# Nanobody substitutions against a Helicobacter protein

The target was the putative Se/S carrier protein-like domain-containing protein from Helicobacter sp. MIT 99-5507.

Target sequence: MQKKKNKAMKGYLIFDVDFYAFQVEKLLKQSKISHKITTIPREISSDCGIAIYIDDFSLVDLLLTNYNIPYKFKEIKN

Starting nanobody, numbered sequentially along the chain: QVQLVESGGGLVQAEGSLRLSCLVSGDTSDSDLMGWYRQAPGKQREFVARILSGGSIDYADSVRGRFTISKDNSKKTLYLQMGSLQPEDTAVYYCRLIDGSNYWGQGTQVTVSS

In silico complex, binder last:
Amino acid sequence: MQKKKNKAMKGYLIFDVDFYAFQVEKLLKQSKISHKITTIPREISSDCGIAIYIDDFSLVDLLLTNYNIPYKFKEIKN
Amino acid sequence: QVQLVESGGGLVQAEGSLRLSCLVSGDTSDSDLMGWYRQAPGKQREFVARILSGGSIDYADSVRGRFTISKDNSKKTLYLQMGSLQPEDTAVYYCRLIDGSNYWGQGTQVTVSS
């Protein structure tokens, strides 16, 4: 498996309601996927809320879809 | 709302080529991700190729070098050029757009005969 030089896509998973954020946190822990619970960055939205920082979107890409969890994703560019 | 309609699937012999198209209805100027995914019978859907908002392109290892993703913003169309097709590429191919929300197309069947 070649892992070099597809730069890992980083960003925030954002949810309409906190219930989904907590659901996703449980899934990420079960799958042993690196993440950080945080608040939505102001440059993304003025709304308050819980976001989950992900350092490699490829690890979660279809996971949440397979569990039918609605989410938004905003990439962080370096 | 956004709607995605795939076309271009069909039957092709091994080593052949196909181009898939995905017409996007709605505003795509702020999309975070546009991409292609596929699902073979009895298997989970898998990633094929995507274009990120900054223009970076990512491919699954199984298709790198054989498939090319591109988009034409004036036609609101995402493309997947598939070359050197093999029977294991047989699947329903889905177009996907993330613009905050996740949107999926209905899928188009690609069948590669040996």
């Amino acid at each position: 498996m070649q892992k070099k030089k597809n730069k890992a896509m980083k960003g925030y998973l954002i949810f309409d309601v906190d219930f989904y954020a907590f659901q996703v946190e449980k899934l990420l822990k079960q799958s042993k996927i690196s993440h950080k619970i945080t608040t939505i960055p102001r440059e993304i939205s003025s709304d308050c809320g819980i976001a989950i920082y992900i350092d490699d979107f490829s690890l979660v890409d279809l996971l949440l879809t397979n569990y039918n969890i609605p989410y938004k994703f905003k990439e962080i560019k370096n | 709302q956004v709607q995605l309609v795939e076309s271009g699937g069909g039957l092709v012999q091994a080593e052949g080529s196909l181009r898939l198209s995905c017409l996007v209805s709605g505003d795509t100027s702020d999309s975070d991700l546009m991409g292609w995914y596929r699902q073979a019978p009895g298997k989970q859907r898998e990633f094929v190729a995507r274009i990120l908002s900054g223009g970076s392109i990512d491919y699954a290892d199984s298709v790198r070098g054989r498939f090319t993703i591109s988009k034409d913003n004036s036609k609101k169309t995402l493309y997947l050029q598939m070359g050197s097709l093999q029977p294991e590429d047989t699947a329903v191919y889905y177009c996907r757009l993330i613009d905050g929300s996740n949107y999926w197309g209905q899928g188009t069947q690609v069948t590669v005969s040996s």

All structures and effects on binding were computed, and none was tested by experiment.

## 1. S53G and R96Y

We began with the starting nanobody as the template, our running best. Its S53, in CDR2, hydrogen-bonded to target E75, while R96, in CDR3, formed a salt bridge with target D61 and hydrogen-bonded to target Y71. Substituting both was predicted to be deleterious. The candidate could not be placed reliably, perhaps because glycine has no hydroxyl and tyrosine no positive charge.

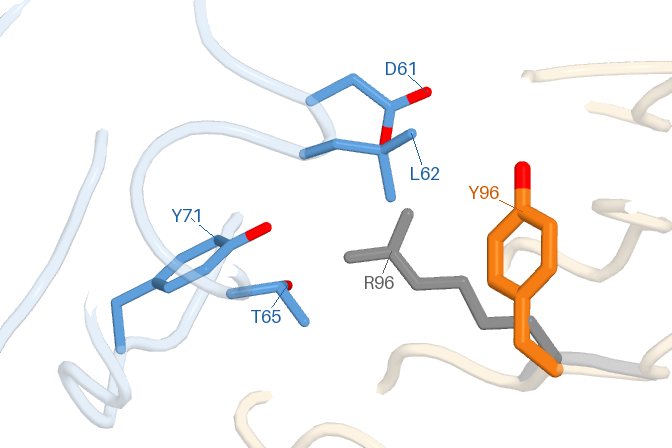
R96Y overlaid on the template's pose near target D61 and Y71, with the old side chain gray, the new one orange and target residues blue. Dashes in these pictures mark polar contacts in a single prediction; only those that persist from model to model count as bonds in the text.

## 2. D32Y and S53R

Nanobody D32, in CDR1, paired with target K74, and S53 bonded to target E75. The prediction for this candidate was deleterious. Its position was again uncertain, although trading an acid for added positive charge may have suited this lysine-rich stretch poorly.

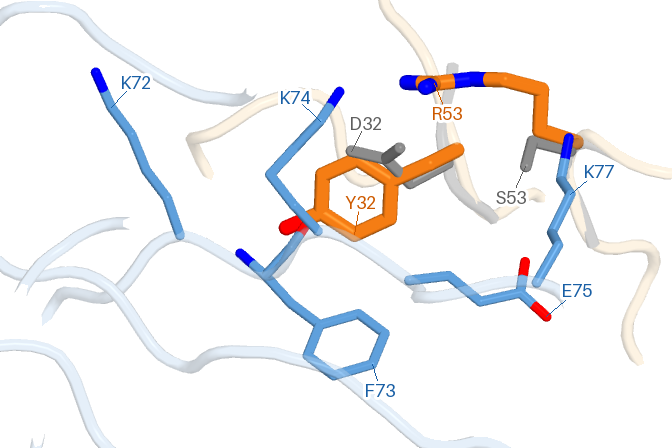
D32Y and S53R overlaid on the template's pose near target K74, E75 and K77.

## 3. Y59T

Nanobody Y59, in CDR2, had no persistent contact with the target. Threonine here was predicted to be neutral, so the template stayed. It made no lasting contact either, and the loss of framework W104's contact with target L62 carried no evident cost.

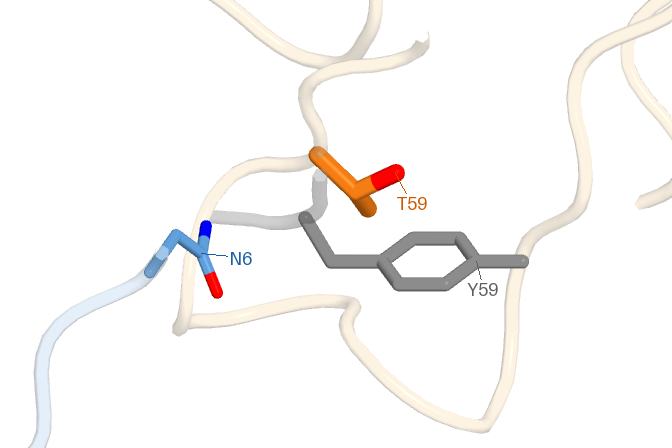
Y59T near target N6.

## 4. R50F and Y59R

In CDR2, R50 formed a salt bridge with target D61, while Y59 had no regular partner. Together, the substitutions were predicted to be deleterious. No dependable pose emerged. Phenylalanine cannot pair with an acid, but either change could have been responsible.

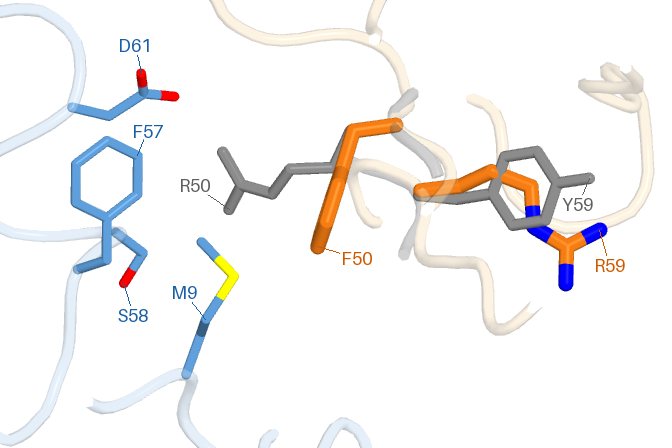
R50F and Y59R overlaid on the template's pose near target M9, F57 and D61.

## 5. D99E and G100F

In CDR3, D99 made no lasting contact, and G100 only brushed the target's Y71, K72 and F73. This candidate was predicted to be beneficial and became the template.

The nanobody shifted. E99 formed a salt bridge with target K74 and a backbone hydrogen bond with target F73, while F100 lay against target K72. Glutamate reaches farther than aspartate, and an aromatic ring can cover the hydrocarbon stem of a lysine. Both plausibly helped, though neither was tried alone.

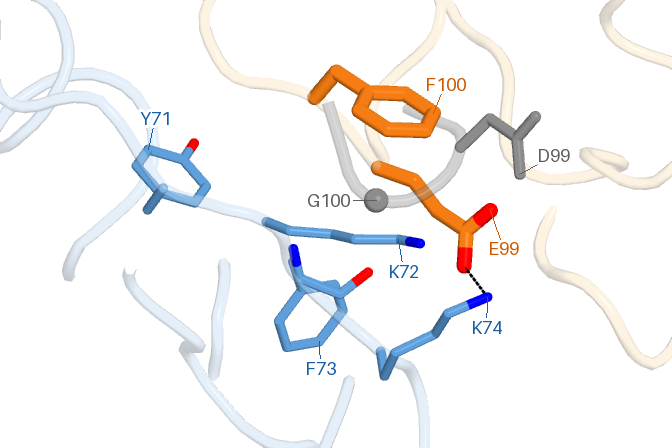
D99E and G100F, with the earlier binder overlaid on the new pose, near target K72, F73 and K74.

## 6. L52R

Nanobody L52, in CDR2, rested against target M9. Arginine was predicted to be beneficial, and this candidate took over as the template.

R52 kept the M9 contact, hydrogen-bonded to the backbone of target K7 and A8, and formed a salt bridge with target E75, to which S53 no longer bonded. Its long stem probably did leucine's job while its charged tip reached polar partners.

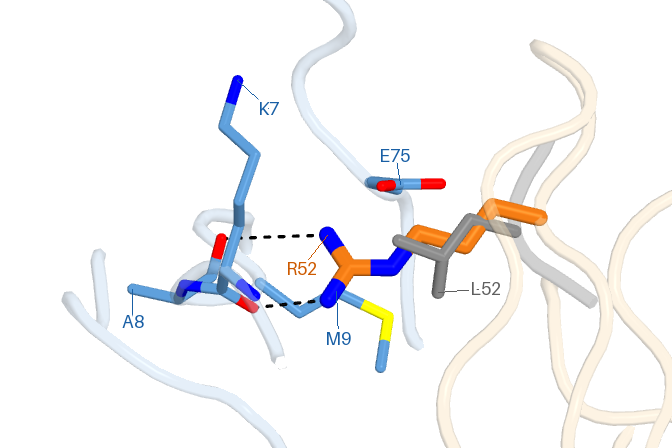
L52R among target K7, A8, M9 and E75.

## 7. R50V

The template's R50 now touched target M9 as well as pairing with target D61. For valine, the prediction was strongly deleterious. It held neither partner, and nearby R52 lost its bond to target A8. A short, uncharged side chain apparently could not span this space.

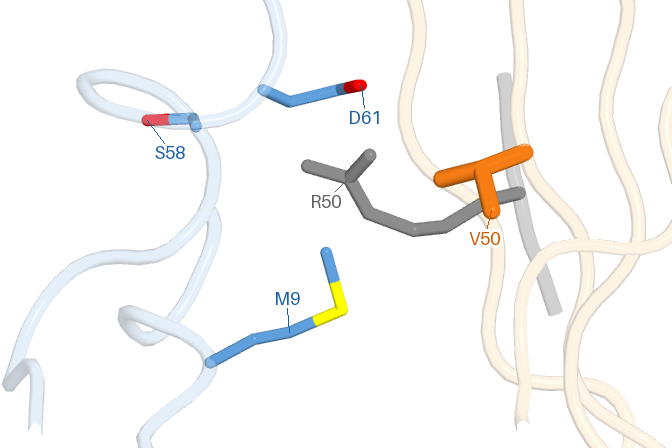
R50V near target M9, S58 and D61.

## 8. R52Q and S53N

Nanobody R52 linked target K7, A8, M9 and E75, while S53 hydrogen-bonded to target K77. Changing the two was predicted to be strongly deleterious. In a shifted pose, Q52 bonded to K77 and N53 had no stable partner. That new bond was probably poor compensation for the network lost.

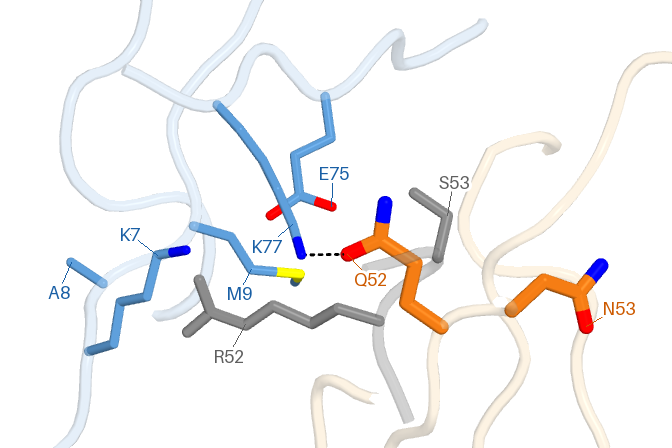
R52Q and S53N near target K7, M9, E75 and K77.

## 9. R52K and D58N

Here the substitution at R52, with its links to target K7, A8, M9 and E75, came with one at CDR2's D58, which lay against target N6. The predicted effect was strongly deleterious.

The pose moved. K52 retained the E75 salt bridge but sat near the like charge of target K77, and N58 only grazed the target. Nanobody E99 also lost its salt bridge to target K74, so the cost may have been spread across the interface.

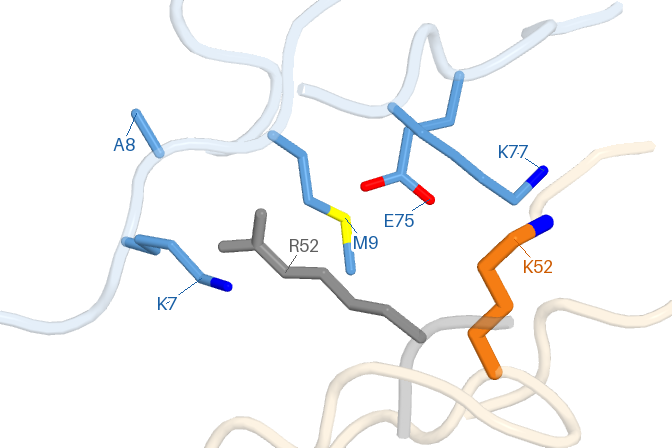
R52K near target K7, M9, E75 and K77.

## 10. D58Y

Nanobody D58 touched N6, in the target's lysine-rich N-terminal loop. Tyrosine in its place was predicted to be deleterious. The ring still touched N6, but nanobody R52 lost its bond to target K7 and sat close to target K77. The acid's charge may have mattered more than simple contact.

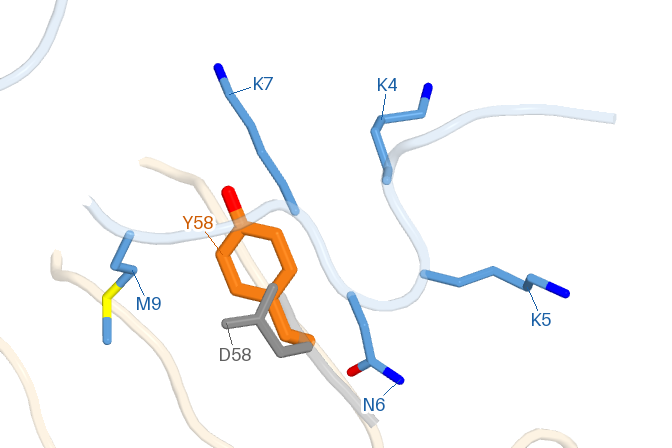
D58Y near target K4, K5, N6 and K7.

## 11. R52K and R96S

This candidate replaced two nanobody arginines: R52, which reached target K7, A8, M9 and E75, and R96, which held target D61 and Y71. It was predicted to be strongly deleterious. K52 kept the K7 and M9 contacts, whereas S96 held nothing. Serine was probably too short to reach, though its effect was not isolated.

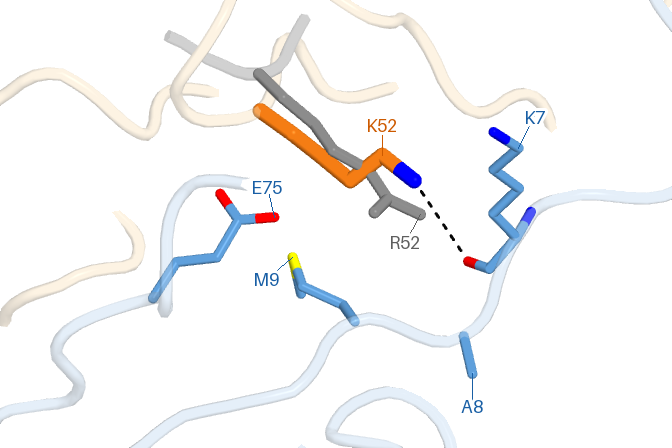
R52K beside target K7, A8, M9 and E75.

## 12. R52K and N102Q

The same substitution at R52, again altering the link to target K7, A8, M9 and E75, was paired with one at CDR3's N102, which skimmed target Y71. This combination came out neutral in the prediction, leaving the template unchanged.

K52 kept only M9, nanobody S53 regained target E75, and Q102 remained peripheral. Lysine could thus be tolerated, suggesting that the accompanying substitutions mattered in candidates 9 and 11.

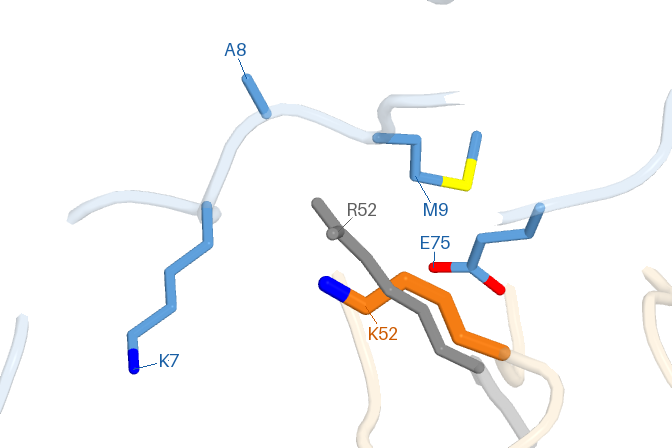
R52K with target K7, A8, M9 and E75.

## 13. R52L and D58N

Nanobody R52, with its polar links to target K7, A8 and E75, reverted to leucine, and D58, against target N6, became asparagine. A strongly deleterious effect was predicted.

In the altered pose, L52 touched target M9, F73 and E75, and N58 touched N6 and M9. However, nanobody R96 lost target Y71 and E99 lost target K74. Extra surface contact apparently did not replace the polar interactions.

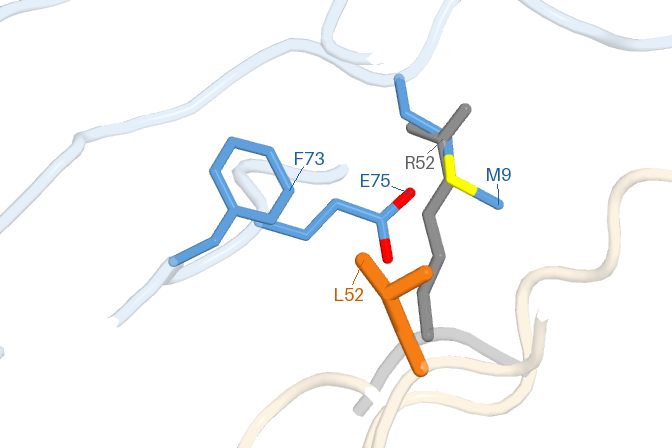
R52L, with the earlier binder overlaid on the new pose, near target M9, F73 and E75.

## 14. D58Y and F100K

The template's D58 touched target N6, while F100 lay against target I44 and K72 and shared a backbone hydrogen bond with target F73. This pair was predicted to be strongly deleterious.

Y58 stayed against N6, but K100 had no lasting contact. The predicted loss exceeded that of D58Y alone, implicating the lysine, which removed an aromatic surface and brought positive charge toward target K72.

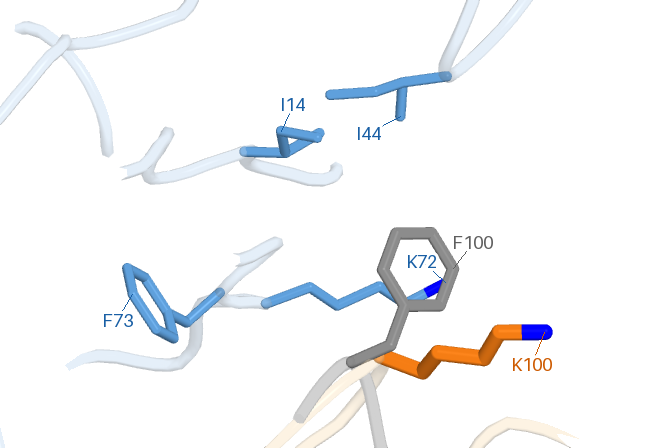
F100K near target I44, K72 and F73.

## 15. L33N and D58N

In CDR1, L33 nestled against target M9 and F73, while D58 met target N6. The candidate was predicted to be deleterious. N33 exchanged its hydrophobic contacts for a hydrogen bond to target E75, and N58 let go of N6. Either change could have accounted for the result.

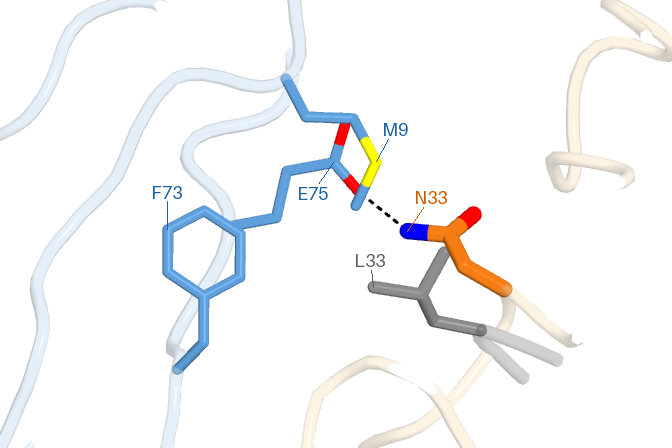
L33N near target M9, F73 and E75.

## 16. D58N

Now nanobody D58, the neighbor of target N6, was changed alone. Asparagine was predicted to be deleterious. N58 made no persistent contact, and nanobody R52 lost its bonds to the backbone of target K7 and A8.

Because asparagine nearly matches aspartate in shape, this pointed to a role for negative charge, as D58Y had. It also left the contribution of L33N in candidate 15 unclear.

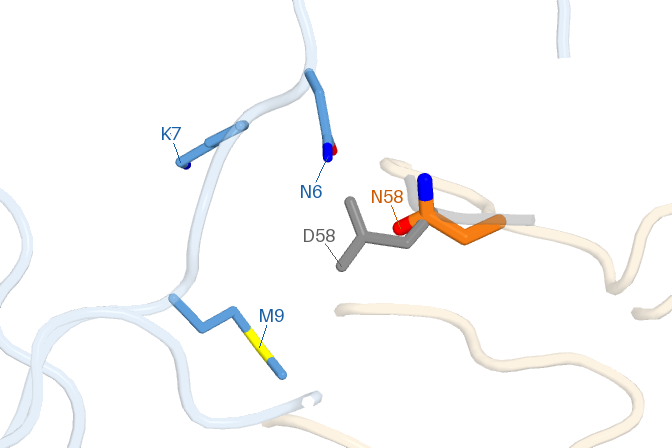
D58N near target N6, K7 and M9.

## 17. R96L and I98P

In CDR3, R96 held target D61 and Y71, and I98 leaned on target F57. For these substitutions, the prediction was strongly deleterious.

L96 had no stable partner, P98 made only glancing contacts, and nanobody F100 lost its backbone bond to target F73. Leucine cannot form a salt bridge, and proline may have distorted the loop, but the two effects could not be separated.

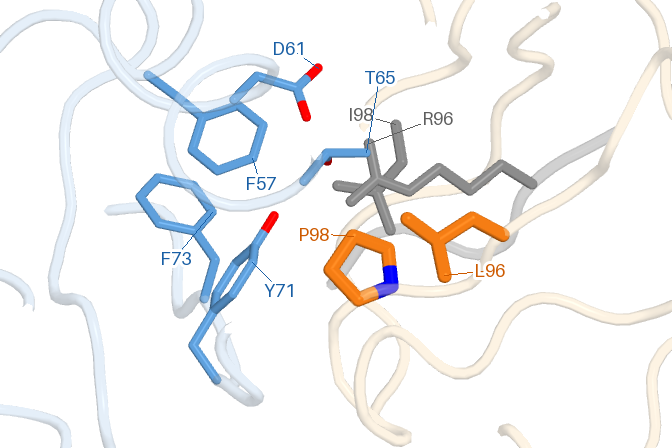
R96L and I98P near target F57, D61, Y71 and F73.

## 18. Y59W and N102D

The template's Y59 hydrogen-bonded through its backbone to target N6, and N102 lightly touched target Y71. The pair was predicted to be beneficial, and the candidate became the template.

Neither new residue made a lasting contact. Nanobody I57 and D58 now hydrogen-bonded to target N6, and E99 regained its backbone bond to target F73, while R50 lost its salt bridge to target D61. These contacts did not clearly explain the gain. Added negative charge may have suited the lysine-rich target.

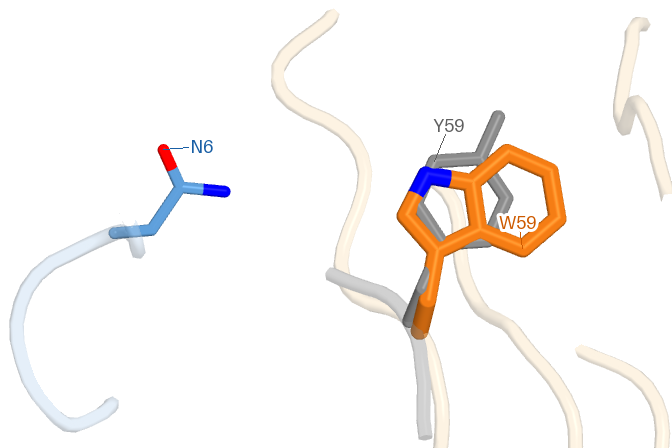
Y59W near target N6.

## What the predictions favored

Candidate 18 was the best overall, carrying L52R, Y59W, D99E, G100F and N102D. It was predicted to bind far better than the starting nanobody, with moderate confidence in the modeled interface.

Final sequence: QVQLVESGGGLVQAEGSLRLSCLVSGDTSDSDLMGWYRQAPGKQREFVARIRSGGSIDWADSVRGRFTISKDNSKKTLYLQMGSLQPEDTAVYYCRLIEFSDYWGQGTQVTVSS

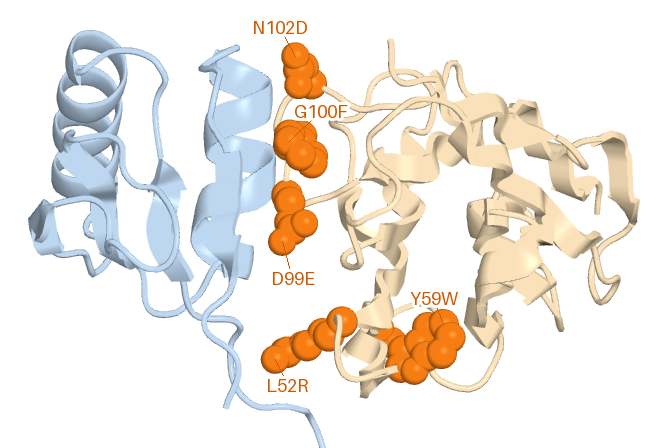
The final complex, with the target pale blue, the nanobody pale orange and side chains that differ from the start shown as orange spheres.

Around target M9, the predictions favored long, positively charged side chains at nanobody positions 50 and 52. Both arginines still touched M9 in the final model without their earlier salt bridges, so reach probably mattered alongside charge. Lysine at 52 was tolerated in one combination. Beside target N6, aspartate was preferred at nanobody position 58.

At the target's helical face, nanobody R96 paired with target D61 and bonded to target Y71, while the hydrophobic I98 covered target F57. Nanobody Y37 also held target D61 and L62, but was never varied. Along the target's Y71 to F73 segment, the favored arrangement combined backbone hydrogen bonds from nanobody E99 and S101, the ring of F100 against target K72, and L33 against target F73.

The predictions argued against shortening nanobody R50, removing the acid at 58, or putting lysine at 100. Every candidate that replaced R96 also fared worse, although each carried a second substitution. Positions 59 and 102 offered more room for variation.